# Fv variants against a DUF4164 domain-containing protein

The target was a DUF4164 domain-containing protein from Rhodospirillales.

Target sequence: MIDQLKEERNRLDQQLDDALHTFAEYEEGMNVRWQTADANGRQDLMAERSRVEEELGIVTIVLRLDEIREALDAAEASRLG

Starting Fv, numbered sequentially along each chain: VH: QVQLQESGPGLVKPSETLSLTCTVSGFTNTIHPIHWVRQAPGKGLEWLGVIYPGSATLYNTPFTSRLTISVDTSKNQFSLKLSSVTAADTAVYYCARPGGRLKSHWGQGTLVTVSS VL: EIVLTQSPDFQSVTPKEKVTITCRASQSVTRYLHWYQQKPDQSPKLLIKHVSRSASGIPSRFSGSGSGTDFTLTINSLEAEDAATYYCQQSFFGSYTFGQGTKLEIK

Predicted complex (target, then binder):
């Protein structure tokens, strides 16, 4: 259980690094467009950013990593407890 | 090994232009964004701006009229120029690749004092 | 403009205690919130990126949590070497701003 969670965490950490590297290709362009965008354009950029993050799996990976951290913290507290 | 090193004069007179260079080693010319951050003595960190690999820049709002960040890709050198300085611009100046996609790297910082 | 407000500004703590530092953003930064440690006369050091991801080489006693506007850095068993100033930093759209800092001292 704990060893399986740590293995999943390590795999997801690598997947997140890969996804964030790919996301960087969009980030420069979005930030440049942000500088000159009006309020509607900025709302569109926020939606585009969210869509790209979803397509790359960033949101799903981060949520699962949070769950793993909470489970590992709970297991550590029980052992020390 | 990625290293960032700030350099420039330690003393600048009021109303003049503060000019600093950040030399980056351990990378190819396909370099990540470089940020400039400063810290006045006893105060917190203040983000100044960033330059992206395509030479686009973003500046922190209070500095938009005085700050220029640029790059010389042939030398892997980044420059900061802050015009019309006052004593309030006395600070340690850092160049950095802050966290996010890759490992964070900071220069050791260089103190610039604005004084007559 | 996104403002990050940390609490507390200062805390004197006993070794081995759990320490919690909070960071509140004036608007949502989603998960683009990072934590730095700065010891006297040193450059800032990244501790936690993207809310909860430990940076390379960071002791496991450091952890982060939160989302949106409310974020927390936790040091589960404080060590003497953790006396430092801690900053949150956001990297959402258009800017890369820092909180005002939280100074931790050892009793």
């Amino acid at each position: 259980m704990i060893d399986q969670l740590k293995e999943e965490r390590n795999r997801l950490d690598q997947q997140l690094d890969d996804a964030l590297h790919t996301f960087a290709e969009y980030e420069e362009g979005m930030n440049v467009r942000w500088q000159t965008a009006d309020a509607n354009g900025r709302q569109d950029l926020m939606a585009e950013r969210s869509r790209v993050e979803e397509e790359l799996g960033i949101v799903t990976i981060v949520l699962r990593l949070d769950e793993i951290r909470e489970a590992l913290d709970a297991a550590e507290a029980s052992r020390l407890g | 090994q990625v290293q960032l090193q700030e350099s420039g004069p330690g003393l600048v007179k009021p109303s003049e232009t503060l000019s600093l260079t950040c030399t980056v080693s351990g990378f190819t010319n396909t370099i990540h964004p470089i940020h400039w951050v400063r810290q006045a003595p006893g105060k917190g960190l203040e983000w100044l701006g960033v330059i992206y690999p395509g030479s686009a820049t973003l500046y922190n709002t209070p500095f938009t009229s005085r700050l220029t960040i640029s790059v010389d890709t042939s030398k892997n050198q980044f420059s900061l120029k802050l015009s019309s300085v006052t004593a309030a611009d006395t600070a340690v100046y850092y160049c950095a690749r802050p966290g996010g996609r890759l490992k964070s790297h900071w220069g050791q910082g260089t103190l610039v004092t604005v004084s007559s | 403009e996104i403002v990050l407000t940390q609490s507390p500004d200062f805390q004197s703590v006993t070794p081995k205690e759990k320490v919690t530092i909070t960071c509140r953003a004036s608007q949502s930064v989603t998960r683009y919130l990072h934590w730095y440690q700065q010891k006297p006369d040193q450059s800032p050091k990244l501790l936690i990126k993207h809310v909860s991801r430990s940076a390379s080489g960071i002791p496991s006693r450091f952890s982060g949590s939160g989302s949106g506007t409310d974020f927390t850095l936790t040091i589960n068993s404080l060590e003497a070497e953790d006396a430092a100033t801690y900053y949150c930093q956001q990297s959402f759209f258009g800017s890369y701003t820092f909180g005002q800092g939280t100074k931790l001292e050892i009793k």

All structures and effects on binding were predicted by a computational model, not measured.

## Round 1: VL F93S

VL F93S ranked far lower than the starting design, which remained the working design. The CDR-L3 phenylalanine had nestled among target M30, W34, L45, M46 and R49, and with serine the model could not place the Fv reliably. A small polar side chain probably could not fill this largely hydrophobic pocket.

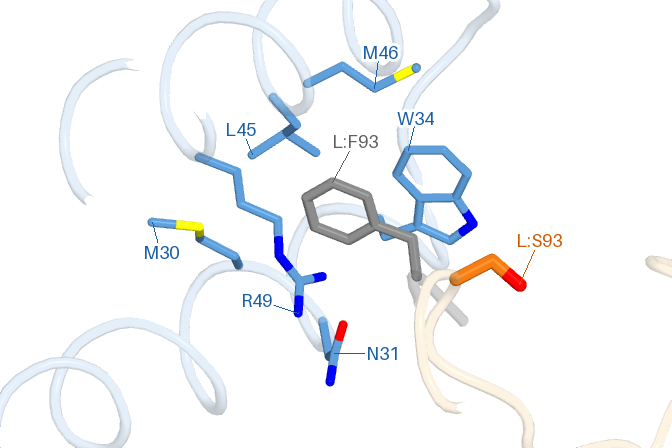
VL F93S laid onto the earlier pose, with the old side chain gray, the new one orange and target M30, N31, W34, L45, M46 and R49 blue. Only one of the repeated predictions is pictured each time, with dashes for its possible hydrogen bonds; the text goes by what most predictions agree on, which may be fewer bonds.

## Round 2: VL F93T/G94N

VL F93T/G94N was also far less likely to bind, by the model. It removed the same ring and enlarged VL G94, which had only grazed target N31 and W34. No dependable binding geometry emerged, and the two effects could not be separated.

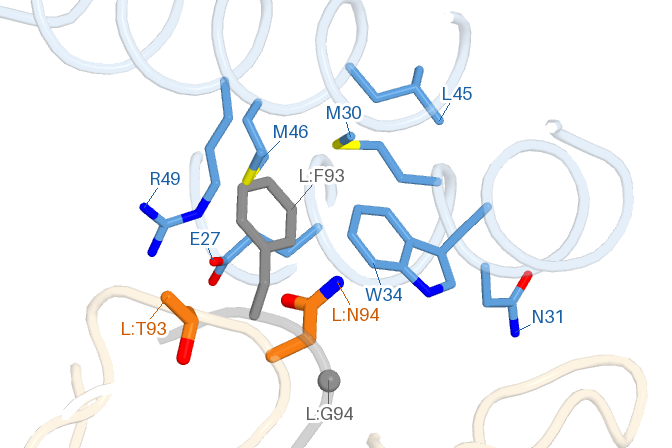
VL F93T/G94N with target M30, N31, W34, L45, M46 and R49.

## Round 3: VH G54S/A56G

VH G54S/A56G ranked far higher and became the working design. In CDR-H2, VH G54 had made a backbone hydrogen bond to target E28, whereas serine held no consistent contact. VH position 56 stayed marginal, brushing target V32. The intervening VH S55 gained a hydrogen bond to target E28, so the pair may have acted by adjusting the loop's shape.

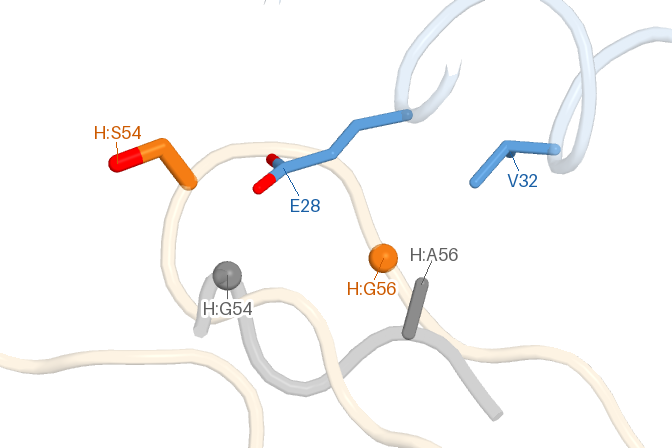
VH G54S/A56G with target E28 and V32.

## Round 4: VH T57L/VL G94S

VH T57L/VL G94S was expected to hurt binding greatly and was dropped. Leucine kept the backbone hydrogen bond to target Q35, and serine bonded to target N31, as the glycine backbone did in the working design. However, VL F93 lost target L45 and VL Y96 lost its bond to target N31, suggesting a disturbed CDR-L3.

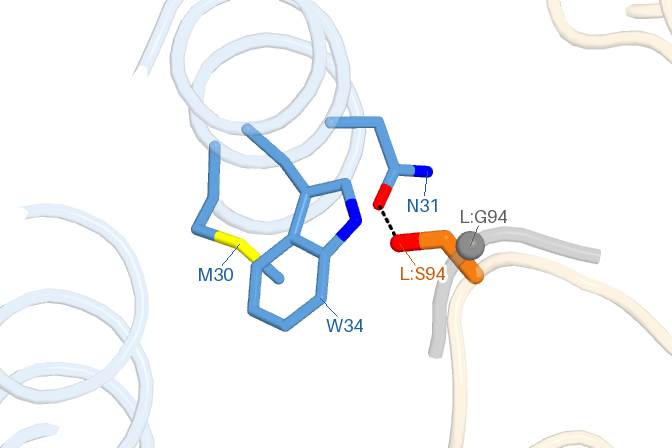
VL G94S with target M30, N31 and W34.

## Round 5: VL F93D

With VL F93D, the Fv ranked far below the working design. Aspartate lay outside the pocket, just reaching target R69, as the Fv shifted and lost the hydrogen bonds from VH S55 and T57. Burying a carboxylate among nonpolar side chains was probably too costly.

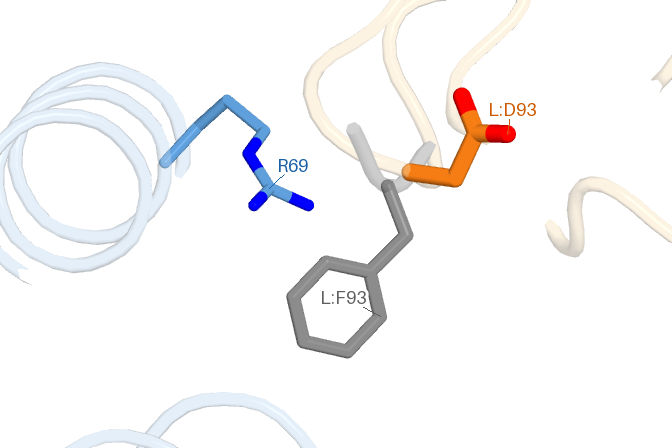
VL F93D with target R69, the old binder laid onto the new pose.

## Round 6: VH R101Y

VH R101Y was expected to help binding and was carried forward. The CDR-H3 arginine had formed a salt bridge with target D18 and leaned on H21, while tyrosine lay against target D17, L20, H21 and A24. VH L58 also gained target V32, although VL Y32 and H50 lost target F23 and L20, respectively. Broad coverage of the helix by a flat ring apparently outweighed the salt bridge.

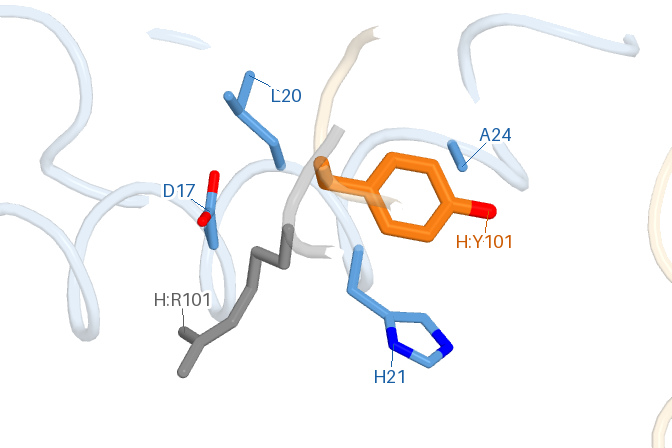
VH R101Y with target D17, L20, H21 and A24, the old binder laid onto the new pose.

## Round 7: VH Y101S

VH Y101S ranked lower, so tyrosine stayed. Serine still touched target L20 and H21 but no longer reached D17 or A24, consistent with a need for a broader side chain.

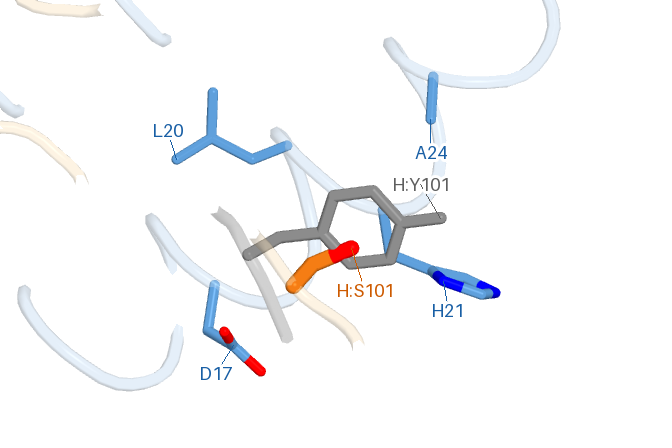
VH Y101S with target D17, L20, H21 and A24.

## Round 8: VH Y52K/Y101I

The model rated VH Y52K/Y101I far less likely to bind than the working design. Lysine kept contact with target E28 but lost the tyrosine's packing against V32 and hydrogen bond to N31. Isoleucine retained only target L20, and VH S55 lost its bond to target E28. Removal of either ring may have contributed.

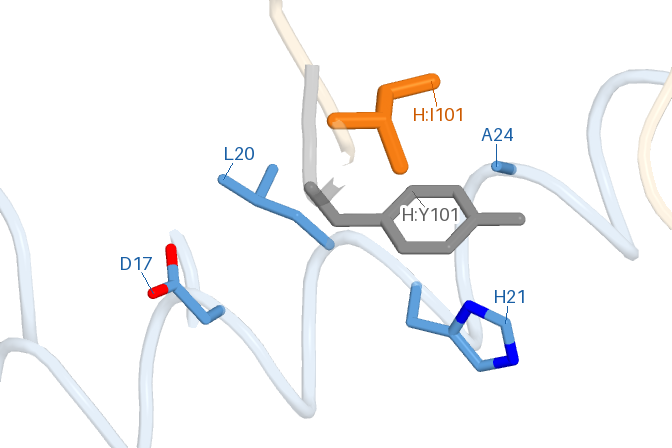
VH Y101I with target D17, L20, H21 and A24.

## Round 9: VH Y101L/VL S52T

VH Y101L/VL S52T ranked lower and was set aside. Of the tyrosine's partners, leucine kept only target A24, while threonine rested against target R69 in place of the serine's hydrogen bond. Hydrophobicity alone seemed insufficient at VH position 101, though the VL substitution may have shared in the loss.

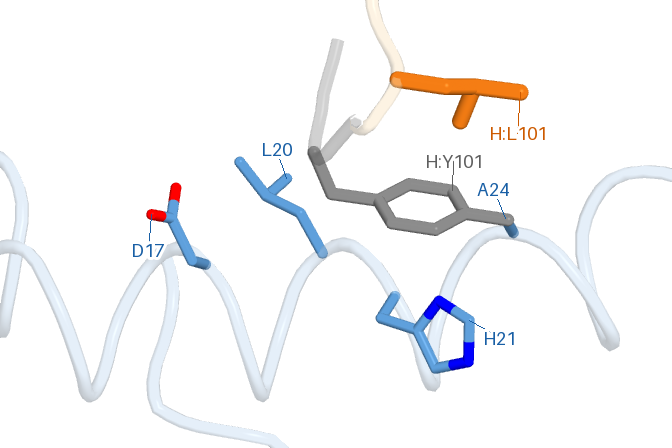
VH Y101L with target D17, L20, H21 and A24.

## Round 10: VH S54N/L58V

VH S54N/L58V ranked far below the working design. Asparagine, like serine, only skimmed target E28, but valine hardly reached target N31, V32 and Q35, where leucine had fitted closely. The Fv shifted and VH S55 lost its bond to target E28. The shorter side chain was a plausible cause but was not tested alone.

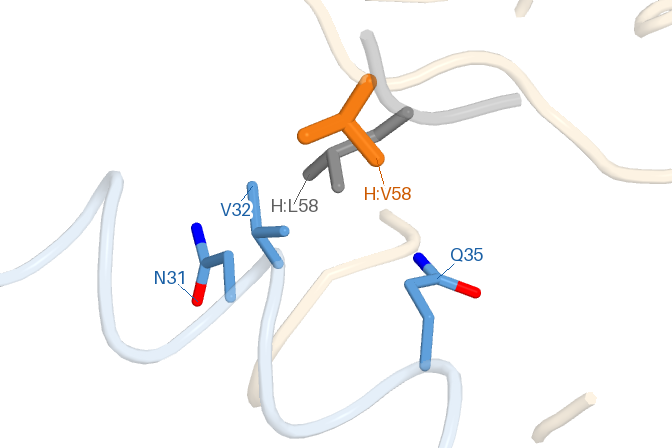
VH L58V with target N31, V32 and Q35.

## Round 11: VL G94S/Y96Q

Predicted binding was far less likely with VL G94S/Y96Q, which was not kept. The glycine backbone and the tyrosine had both hydrogen-bonded to target N31. The variant's placement was too uncertain to show what became of those bonds.

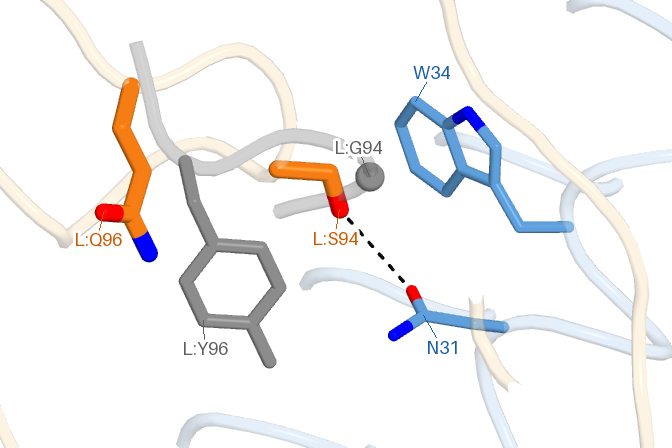
VL G94S/Y96Q with target N31 and W34.

## Round 12: VL F93R

VL F93R was expected to hurt severely, and phenylalanine was retained. Of the target's pocket residues, arginine contacted only W34, and VH Y101 also lost target D17 and H21. Size evidently did not suffice when the side chain was flexible and charged.

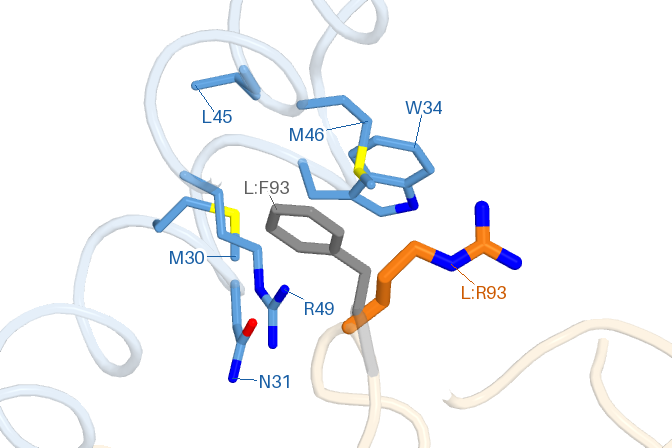
VL F93R with target M30, N31, W34, L45, M46 and R49.

## Round 13: VL G94P

VL G94P ranked about level with the working design, which stayed unchanged. Proline exchanged the backbone hydrogen bond to target N31 for contact with W34. VH Y52 also lost its bond to target N31, while VH S55 switched to bonding with N31 and the backbone of target E28. Gains and losses appeared to cancel.

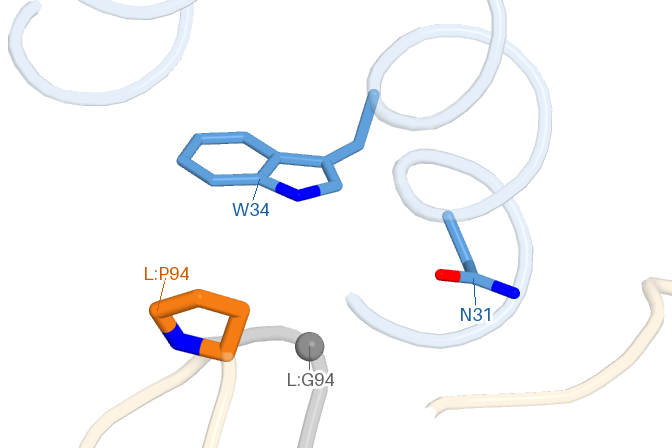
VL G94P with target N31 and W34.

## Round 14: VH L58G/Y101S

VH L58G/Y101S ranked far lower and was discarded. Glycine left only a glancing contact with target Q35, and serine had no lasting hold on the target. The drop exceeded that for VH Y101S alone, suggesting that the leucine's contacts with target N31, V32 and Q35 mattered in themselves.

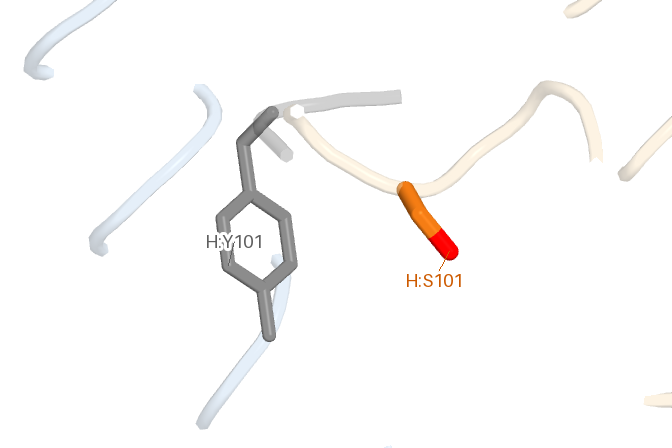
VH Y101S, the old binder laid onto the new pose, with no target residue near enough to draw.

## Round 15: VL F92Y/G94F

VL F92Y/G94F was less likely to bind than the working design, by the model. Tyrosine preserved the packing and backbone bond to target R49 and added M46, while the new phenylalanine met target M30, W34, M46 and R49. Meanwhile, VH Y52 and S55 lost their bonds to target N31 and E28, respectively. The added CDR-L3 bulk may have come at the expense of CDR-H2.

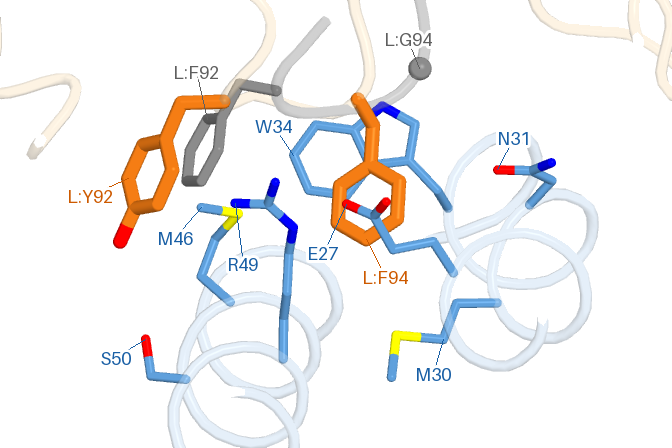
VL F92Y/G94F with target M30, N31, W34, M46 and R49.

## Round 16: VL F93Y

VL F93Y ranked far lower and was not adopted. Although it added only a hydroxyl to the ring seated among target M30, W34, L45, M46 and R49, no credible complex was predicted. The pocket may lack room or a hydrogen-bond partner for that group.

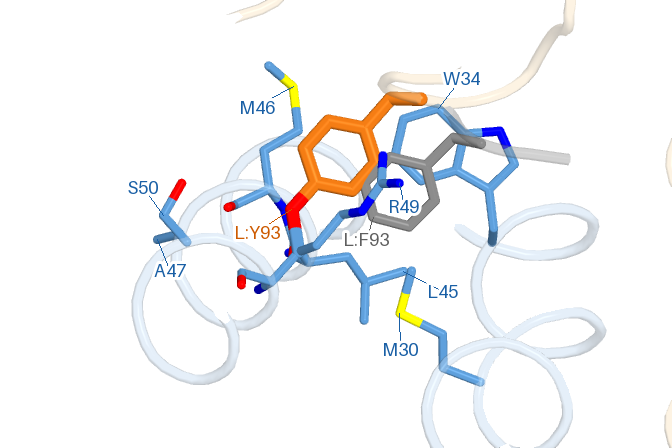
VL F93Y with target M30, W34, L45, M46 and R49.

## Round 17: VH P98H/VL R31F

VH P98H/VL R31F ranked higher and entered the working design. In CDR-L1, phenylalanine gave up the arginine's salt bridge to target D66, kept V62 and added I58, a nonpolar pair that plausibly suited the ring. Neither residue at VH position 98 contacted the target consistently, but an indirect effect on CDR-H3 could not be excluded.

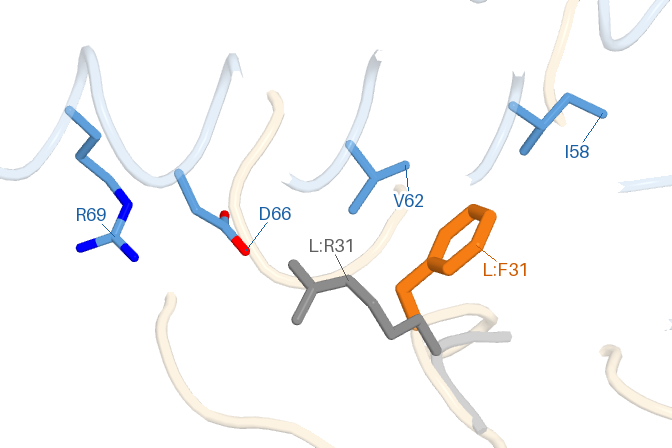
VL R31F with target I58, V62, D66 and R69.

## Final design

The best design carried VH G54S/A56G/P98H/R101Y and VL R31F, and ranked far higher than the start.

Final sequence: VH: QVQLQESGPGLVKPSETLSLTCTVSGFTNTIHPIHWVRQAPGKGLEWLGVIYPSSGTLYNTPFTSRLTISVDTSKNQFSLKLSSVTAADTAVYYCARHGGYLKSHWGQGTLVTVSS VL: EIVLTQSPDFQSVTPKEKVTITCRASQSVTFYLHWYQQKPDQSPKLLIKHVSRSASGIPSRFSGSGSGTDFTLTINSLEAEDAATYYCQQSFFGSYTFGQGTKLEIK

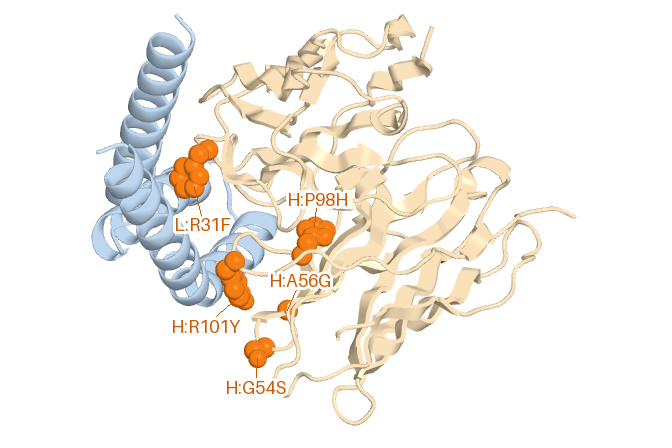
The final complex, with the target pale blue, the binder pale orange and side chains that differ from the start as orange spheres.

## What the predictions favored

The clearest preference was for phenylalanine at VL 93, in the pocket formed by target M30, W34, L45, M46 and R49. The predictions also favored tyrosine at VH 101, spanning target D17 to A24, and probably leucine at VH 58, against target N31 and Q35. Serine and glycine at VH 54 and 56 were favored as a pair, as were VH H98 and VL F31.

Polar contacts completed the final modelled interface. VH S55 bonded to target E28, VH Y52 and the VL G94 backbone to target N31, and the VH T57 and Y59 backbones to target Q35. VL Y32 bonded to target E53 and the VL F92 backbone to target R49. Positive side chains met an acidic patch, with VL R53 pairing with target D13 and D17, and framework VL K49 with target D17.

The predictions argued against small, charged or hydroxyl-bearing side chains at VL 93, and against trimming VH Y101 or L58. At VL 94, proline was tolerated, whereas serine, asparagine and phenylalanine appeared only in lower-ranked pairs. Extra local contact was best avoided when it came with an uncompensated loss of hydrogen bonds to target E28 and N31.